# Antibody Fv design against a Fulvivirgaceae YhcH/YjgK/YiaL family protein

The surface covered by the starting antibody lay near the N-terminus of the target, a YhcH/YjgK/YiaL family protein from Fulvivirgaceae. It comprised an early loop, a helix with small alanines on its exposed face, and the polar loop following that helix. All structures and binding outcomes described here were computed, and none was measured.

Target sequence: MITGNLRDIDYYRSVIPYTAEISAFVQRNELPAVGEWLQISDSLRVIRLQDYNRTSDLLETHRKNYDLHVTLKGVDVMRSCQGFDRTTQTMNYDADKDYALYAGVPDAVTKLHANEFAFILPHEPHRNEFGEEGTEKLVFKILV

Starting Fv: VH: QVQLQESGAEVMKPGASVKISCKATGYFFTVVLFEWMKQRPGGGLEYIGEILTNGGYSYYNEKFKGKATFTADTSSNTAYMQLSSLTSEDSAVYYCARKQRDNEYWGQGTTLTVSS VL: DIELTQSPATLSVTPGDSVSLSCRASQSVSNYLHWYQQKSHEPPRLLIKYASTLQSGIPSRFSGSGSGTDFTLSINSVETEDFGMYFCGQRSQPLVTFGGGTKLEIK

Structure prediction before any mutation:
């Protein structure tokens, strides 16, 4: 998981795919409605989330997409595990929804304030923990 | 506070080229998205396009391809628009603009007069 | 290109009157329709964003309504400082387009 400030996101262009398009999108600030997907390009889509508290202790991974989480306001709290040898897969990969679930104790808590981001690799175990009161974020899905 | 300062008014002959600048201060982003607009006499507004100052992204209104060329200087947060092969149709006020969060910021405008 | 048609082209009113300005899009722009005010020798100023959201610092006598293709800017009890040009602009696509404007002038 790579975290940083949206102010400097263009410095990550060698690591985060489509950084220029993402930077232009957030600066343009023509956001989708909460809960609606917007297709930006063939390889890039975004959803705007509010009230996204996690109700499960399981960690998830993806295979088809990188995730880029961008906090718009409030504080987004995430948990992750860097040691996948410390997790156990608990369901088969769901190709339609692009996820698999893992049991394990998260190694890290990440707090993302307004204008901060987290870039998440496809096989990286993670979960949303909760958004603090009034928290809103974007989640970009970036095809591998 | 975000401020956009454009270069001064220009009087040009047909067939010449001109370069208009827009300098920004008070930004949040280190690489800035600038927008460019044309306003003809009589009030009509036209969107010319946009540029990200590191050169990683640009978009042009097809009507202005070949007419307008965007460049930028990331170190000074300055965007440039060059207009080529000027005609009387290019006489207008040219604005740069950008958004930051929920606010829009516009430059003061650059008046271009092309006269034969 | 999405064409925006504003009407009327000119609106002559007495201070204290209430008025409505129309903007019609050639295809749906959802709520990505914004309203601007422009006074002589000044750049445009954002009044209403997303069809109906009042921009911070804009007087509450301004309001916006509509979605899709038909939009209205309303001014309740026009004040002398409100005279000038009003534009709608759409941002539903990468190509931004503007209406031709409505001139609000004193009767």
């Amino acid at each position: 998981m790579i975290t940083g400030n949206l102010r400097d996101i263009d410095y990550y262009r060698s690591v985060i795919p489509y950084t220029a398009e993402i930077s232009a999108f957030v600066q343009r600030n023509e956001l989708p409605a909460v809960g609606e997907w917007l297709q930006i390009s063939d390889s890039l889509r975004v959803i705007r989330l509010q009230d996204y508290n996690r109700t499960s202790d399981l960690l998830e991974t993806h295979r088809k997409n990188y995730d880029l989480h961008v906090t718009l306001k409030g504080v987004d709290v995430m948990r992750s595990c860097q040691g996948f040898d410390r997790t156990t897969q608990t369901m088969n990969y769901d190709a339609d929804k692009d996820y698999a679930l893992y049991a394990g104790v998260p190694d890290a808590v990440t707090k993302l304030h307004a204008n901060e981001f987290a870039f998440i690799l496809p096989h990286e175990p993670h979960r949303n923990e909760f958004g603090e009161e009034g928290t809103e974020k974007l989640v970009f899905k970036i095809l591998v | 506070q975000v401020q956009l300062q454009e270069s001064g008014a220009e009087v040009m002959k047909p067939g010449a080229s001109v370069k208009i600048s827009c300098k920004a201060t008070g930004y949040f982003f280190t690489v800035v998205l600038f927008e460019w607009m044309k306003q003809r006499p009589g009030g009509g507004l036209e969107y010319i396009g946009e540029i990200l100052t590191n050169g990683g992204y640009s978009y042009y209104n097809e009507k202005f391809k070949g007419k307008a060329t965007f460049t930028a200087d990331t170190s000074s947060n300055t965007a440039y628009m060059q207009l080529s092969s000027l005609t009387s149709e290019d006489s207008a006020v040219y604005y740069c603009a950008r958004k930051q969060r929920d606010n829009e910021y516009w430059g003061q405008g650059t008046t271009l007069t092309v006269s034969s | 290109d999405i064409e925006l048609t504003q009407s009327p082209a000119t609106l002559s009113v007495t201070p204290g009157d209430s008025v409505s300005l129309s903007c019609r899009a050639s295809q749906s722009v959802s709520n990505y329709l914004h309203w601007y005010q422009q006074k002589s020798h000044e750049p445009p100023r954002l009044l209403i964003k997303y069809a109906s959201t009042l921009q911070s610092g804009i007087p509450s006598r301004f309001s916006g309504s509509g979605s899709g293709t038909d939009f209205t800017l309303s001014i309740n009890s026009v004040e002398t400082e409100d005279f000038g040009m009003y534009f709608c602009g759409q941002r539903s696509q990468p190509l931004v387009t503007f209406g031709g404007g409505t001139k609000l002038e004193i009767k």

Numbering runs sequentially along each chain. Antibody residues are marked heavy or light, and residues without a chain name belong to the target.

At the start, CDR-H1 lay across L6, R7 and D10 and reached the helix at A24, V26, Q27 and R28. CDR-H2 met A20, A24 and R28, while CDR-H3 and the light chain made mostly polar contacts from Q27 to L31. Each round applied mutations to the running best and was judged against it.

Round 1. Heavy L33->Q/N54->A ranked far worse and was discarded. Heavy L33, in CDR-H1, had rested against A24, Q27 and R28, with its backbone hydrogen-bonded to Q27. Heavy N54, in CDR-H2, had only grazed D10. The variant could not be placed reliably on the target, so its contacts are unknown. A polar amide may have been a poor substitute for leucine against the helix, but the two mutations were not separated.

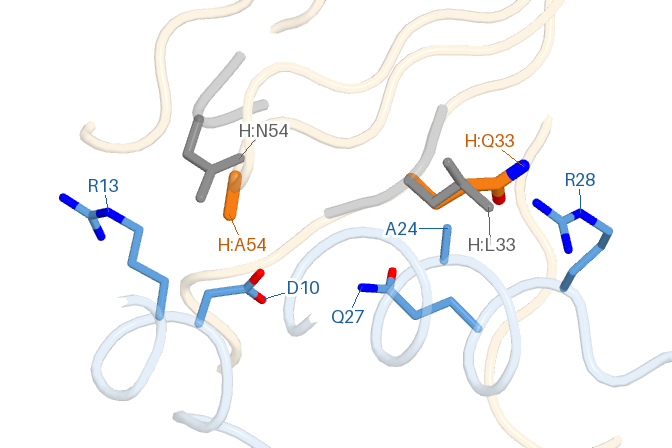
Heavy L33->Q/N54->A overlaid on the earlier pose near D10, R13, A24, Q27 and R28, with old side chains gray, new ones orange and target residues blue. Only one of the repeated predictions is pictured each time, with dashes for its possible hydrogen bonds; the discussion ignores those that don't recur across predictions.

Round 2. With heavy V32->L, predicted affinity increased, and the variant became the running best. This CDR-H1 position made only marginal contact with Q27, whether as valine or leucine, so the contacts do not explain the gain. The longer side chain may have helped to support the loop.

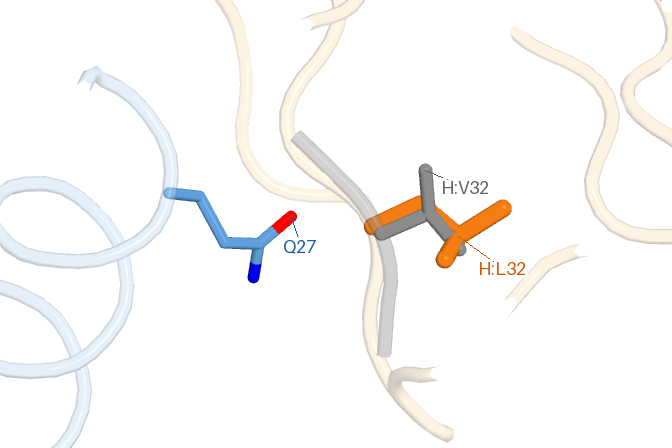
Heavy V32->L beside Q27.

Round 3. Heavy L33->F gave a far poorer predicted binder, and the leucine stayed. Where leucine had fitted against A24, Q27 and R28, phenylalanine left the complex without a dependable pose. Since this was a single mutation, it showed that hydrophobicity alone was insufficient here. The broad, rigid ring was probably the wrong size or shape for the space beside the helix.

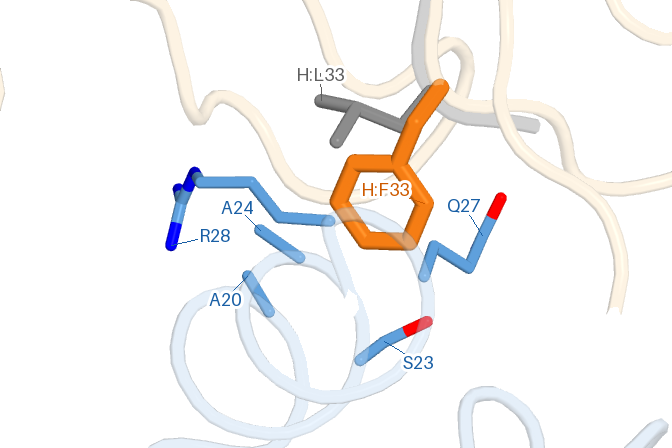
Heavy L33->F overlaid on the earlier pose, with A20, S23, A24, Q27 and R28.

Round 4. Heavy L33->S/L52->I ranked far worse and was not kept. Both leucines had lain against the helix, heavy L33 around A24 and heavy L52 of CDR-H2 on A20. No trustworthy binding arrangement emerged for the variant. Serine offers little nonpolar surface, and isoleucine branches closer to the backbone than leucine, so either could have spoiled the fit.

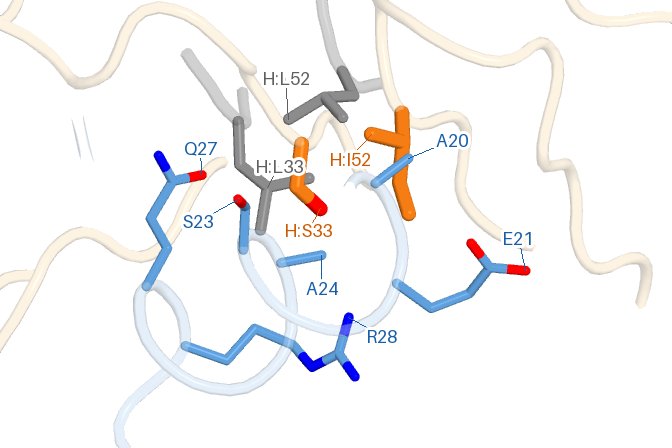
Heavy L33->S/L52->I with A20, E21, S23, A24, Q27 and R28.

Round 5. Light Y32->K gave a better predicted binder and was carried forward. The CDR-L1 tyrosine had leaned on E30 and hydrogen-bonded to the backbone of L31. Lysine gave up that packing but formed hydrogen bonds to the backbone of both E30 and L31. A flexible side chain ending in a positive charge plausibly suited this loop, with its available carbonyls and nearby glutamate.

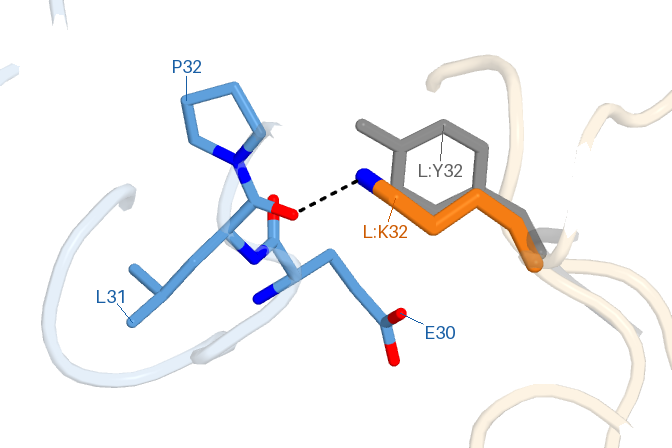
Light Y32->K with E30, L31 and P32.

Round 6. After heavy Y57->L, predicted affinity was about the same, and the tyrosine was retained. In CDR-H2 it had covered A20 and A24 and hydrogen-bonded to R28. Leucine lost the hydrogen bond, kept the alanine contacts and also touched E21. Elsewhere, heavy K99 gained packing against R28 as heavy L33 lost it, and heavy D102 formed a hydrogen bond to N29. These changes may have cancelled out, suggesting that the tyrosine hydroxyl was dispensable.

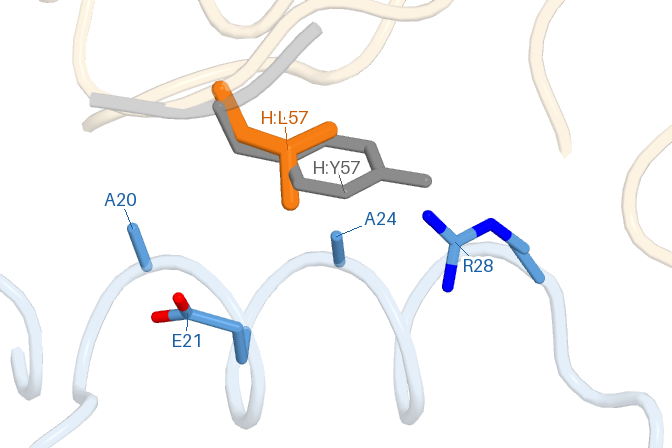
Heavy Y57->L with A20, E21, A24 and R28.

Round 7. Heavy R98->Y ranked worse, leaving the running best unchanged. The CDR-H3 arginine had hydrogen-bonded to Q27, whereas tyrosine hardly reached that residue. Heavy K99 picked up packing against R28, evidently without making up the difference. The likely cost was the loss of a long, flexible donor able to meet the glutamine.

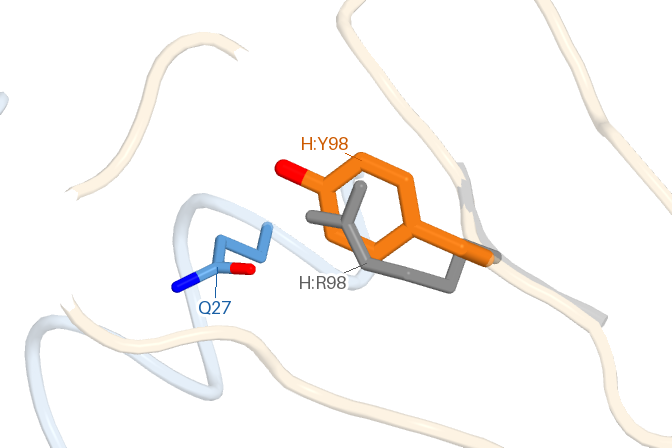
Heavy R98->Y beside Q27.

Round 8. Heavy F29->Y/G56->D increased predicted affinity, and both mutations entered the running best. In CDR-H1, heavy F29 had contacted L6, R7, V26 and Q27, and the tyrosine kept only L6 and Q27. In CDR-H2, a glycine that brushed A20 became an aspartate close to the similarly charged D10. Reduced packing and possible repulsion do not account for an improvement, and neither mutation could be credited alone.

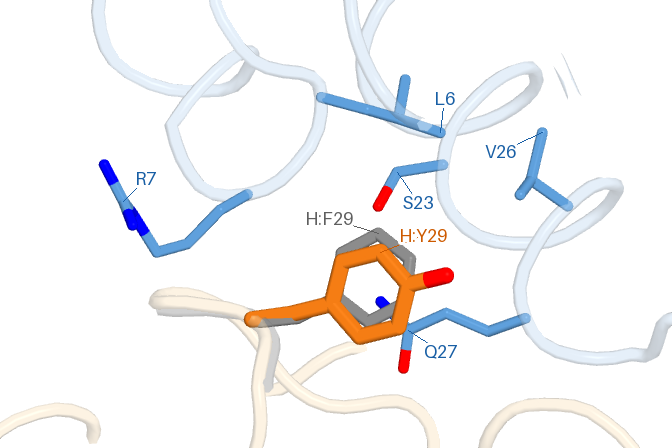
Heavy F29->Y with L6, R7, S23, V26 and Q27.

Round 9. Predicted affinity decreased with heavy Y29->R, so the tyrosine remained. In place of the ring's packing on L6 and Q27, arginine formed a salt bridge with D10, hydrogen-bonded to S23 and the L6 backbone, and lay against R7 and Q27. Its neighbors, however, lost ground. Heavy F28 came away from R7 and N115, and heavy T30 lost its backbone-to-backbone hydrogen bond with R7. The new polar contacts apparently did not repay this disturbance of CDR-H1.

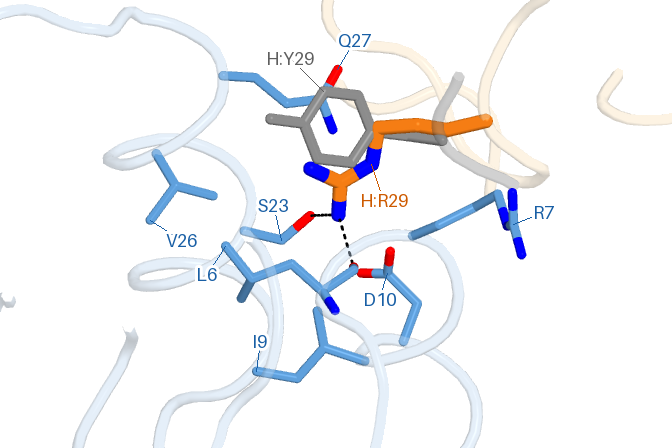
Heavy Y29->R with L6, R7, I9, D10, S23, V26 and Q27.

Round 10. Heavy L33->Q/K99->N ranked far worse and was dropped. Besides replacing the leucine on the helix, it removed a CDR-H3 lysine that had formed a salt bridge with E30 and a hydrogen bond to the R28 backbone. The variant's position on the target was too uncertain to assign contacts. Asparagine is shorter than lysine and uncharged, but its share of the loss is unknown, because heavy L33->Q had also been part of the large drop in round 1.

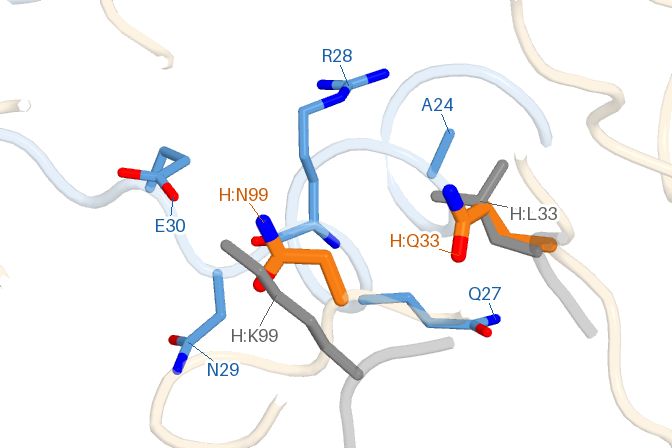
Heavy L33->Q/K99->N overlaid on the earlier pose, with A24, Q27, R28, N29 and E30.

Round 11. Light R91->K ranked about level with the running best and was not adopted. The CDR-L3 arginine had both packed against E30 and formed a salt bridge with it. Lysine kept only the packing, while light K32 also settled against E30. With positive charge preserved and other partners around the glutamate, this particular salt bridge appeared to be expendable.

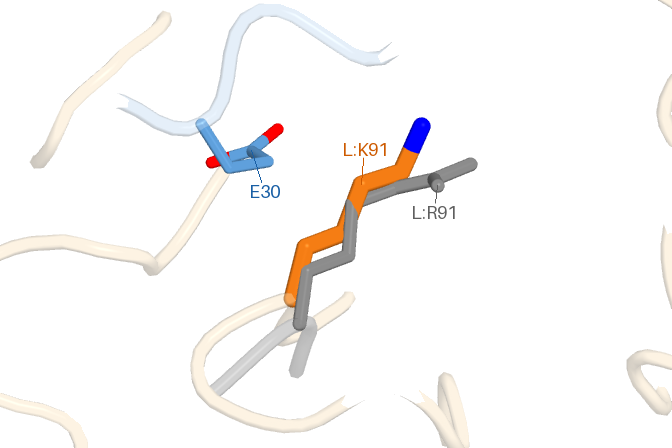
Light R91->K beside E30.

Round 12. Heavy F28->S/N54->E was a far poorer predicted binder and was set aside. Heavy F28 had covered R7 and N115, while serine scarcely touched R7. Heavy N54 had by this stage been hydrogen-bonding to D10, and glutamate put a negative charge beside that aspartate, although it also formed a salt bridge with R13. Heavy Y29 gained contact with R7, heavy Y57 left A20, and heavy D56 was no longer close to D10. Lost aromatic packing and charge repulsion were both plausible causes.

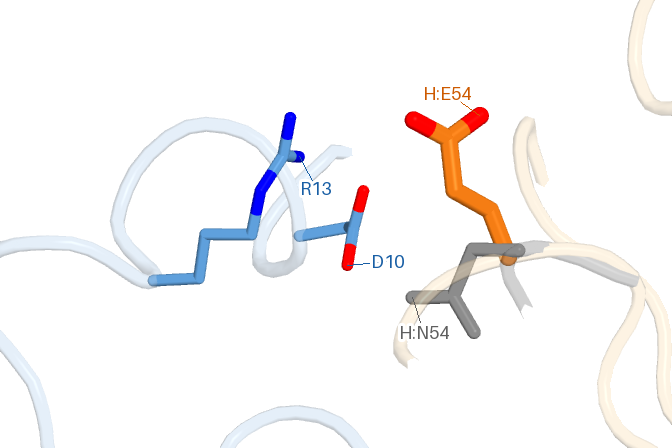
Heavy N54->E with D10 and R13.

Round 13. Light Y50->S/P94->R ranked better and became the running best. The CDR-L2 tyrosine had hydrogen-bonded to the N29 backbone, and serine made no lasting contact. In CDR-L3, a proline with no stable target contact became an arginine that packed against R28, despite their like charges. Light K32 also gained a salt bridge with E30. That bridge or the new packing may have outweighed the lost hydrogen bond, but the contribution of each mutation was unresolved.

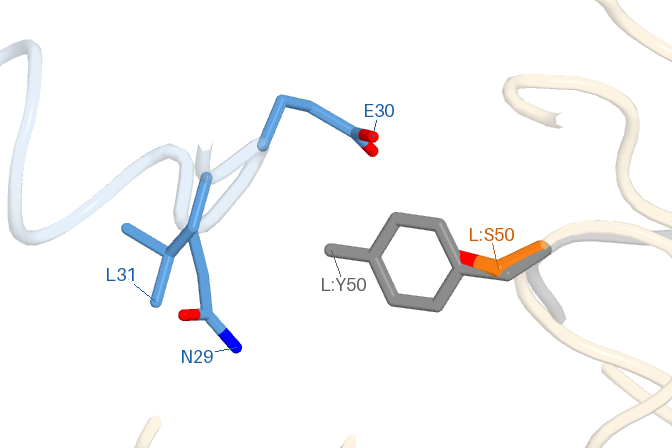
Light Y50->S with N29, E30 and L31.

Round 14. Predicted affinity decreased sharply with heavy Y29->N/N54->P, and the pair was rejected. Neither new residue held a steady contact, so the tyrosine's packing on L6 and Q27 and the hydrogen bond from heavy N54 to D10 both disappeared. As in round 9, heavy F28 left R7 and N115, and heavy T30 lost its backbone pairing with R7. New contacts of heavy L52 with A24 and heavy Y57 with E21 did not compensate. The repeated pattern suggested that a ring at heavy position 29 helped to seat CDR-H1, though the proline may also have distorted CDR-H2.

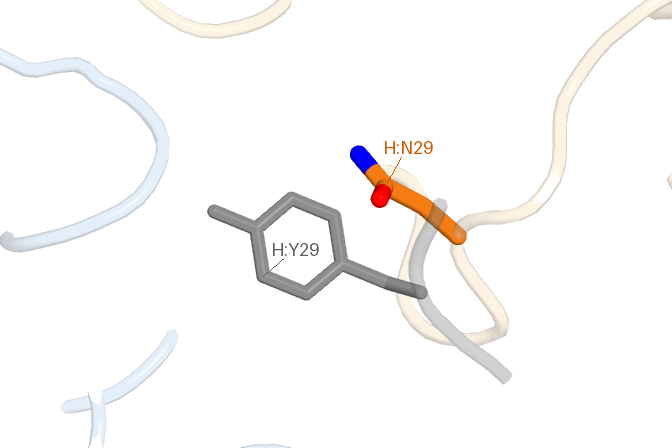
Heavy Y29->N, with the earlier binder overlaid on the new pose and no target residue close enough to draw.

Round 15. Heavy L52->V/D56->N ranked far worse and was not carried forward. Heavy L52 had rested on A20, and heavy D56 had sat near D10. The antibody shifted on the target, and neither replacement kept a consistent contact. Valine may have been too short to reach A20. Removing the like charge near D10 brought no net benefit in this pair, but its effect alone remained unknown.

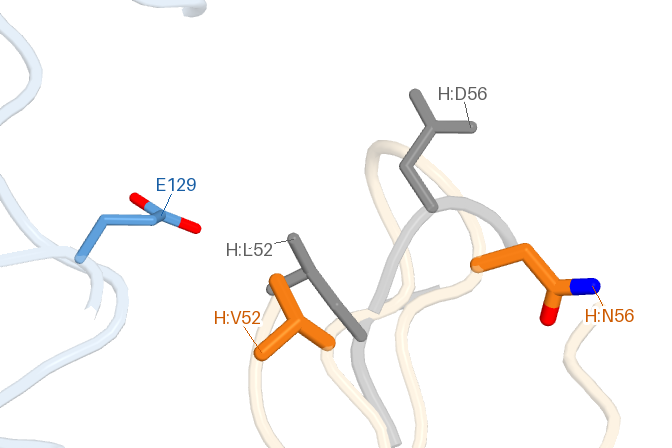
Heavy L52->V/D56->N, with the earlier binder overlaid on the new pose and E129 drawn.

The best design overall was the one from round 13, which carried heavy F29->Y/V32->L/G56->D and light Y32->K/Y50->S/P94->R. It ranked far better than the starting Fv, and its interface was predicted with confidence.

Final Fv: VH: QVQLQESGAEVMKPGASVKISCKATGYFYTVLLFEWMKQRPGGGLEYIGEILTNGDYSYYNEKFKGKATFTADTSSNTAYMQLSSLTSEDSAVYYCARKQRDNEYWGQGTTLTVSS VL: DIELTQSPATLSVTPGDSVSLSCRASQSVSNKLHWYQQKSHEPPRLLIKSASTLQSGIPSRFSGSGSGTDFTLSINSVETEDFGMYFCGQRSQRLVTFGGGTKLEIK

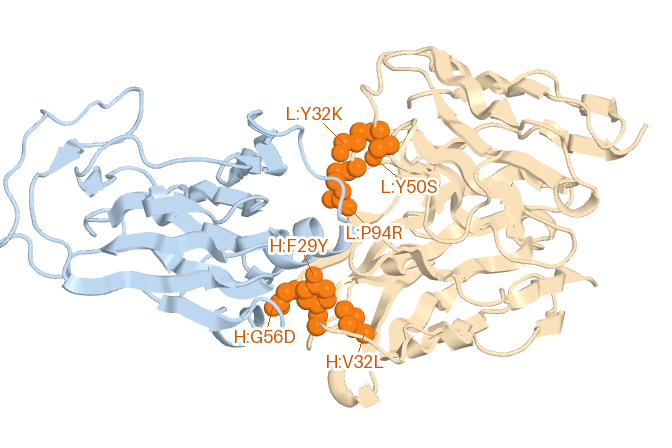
The whole final complex, with the target pale blue, the binder pale orange and side chains that differ from the start as orange spheres.

On the target's helix, the predictions favored leucine at heavy position 33, against A24, Q27 and R28. Phenylalanine alone was very damaging there, and every pair containing glutamine or serine also fared badly. Heavy L52 on A20 seemed worth preserving, although it was only changed in pairs, while heavy position 57 accepted tyrosine or leucine. At Q27, arginine was preferred to tyrosine at heavy position 98, and leucine was preferred to valine at heavy position 32 for reasons the contacts left unclear.

Around L6, R7 and N115, the predictions favored aromatic rings at heavy positions 28 and 29, with the heavy T30 backbone paired to R7. Around E30 and L31, they favored positive side chains and hydrogen-bond donors: lysine at light position 32 and arginine or lysine at light position 91, alongside the retained heavy K99 and light H34. Like charges were tolerated at heavy D56 and light R94, so they were not in themselves grounds for rejection. The changes to avoid, on these predictions, were those that altered the leucine fit on the helix or loosened CDR-H1 from R7, even when they offered a new salt bridge.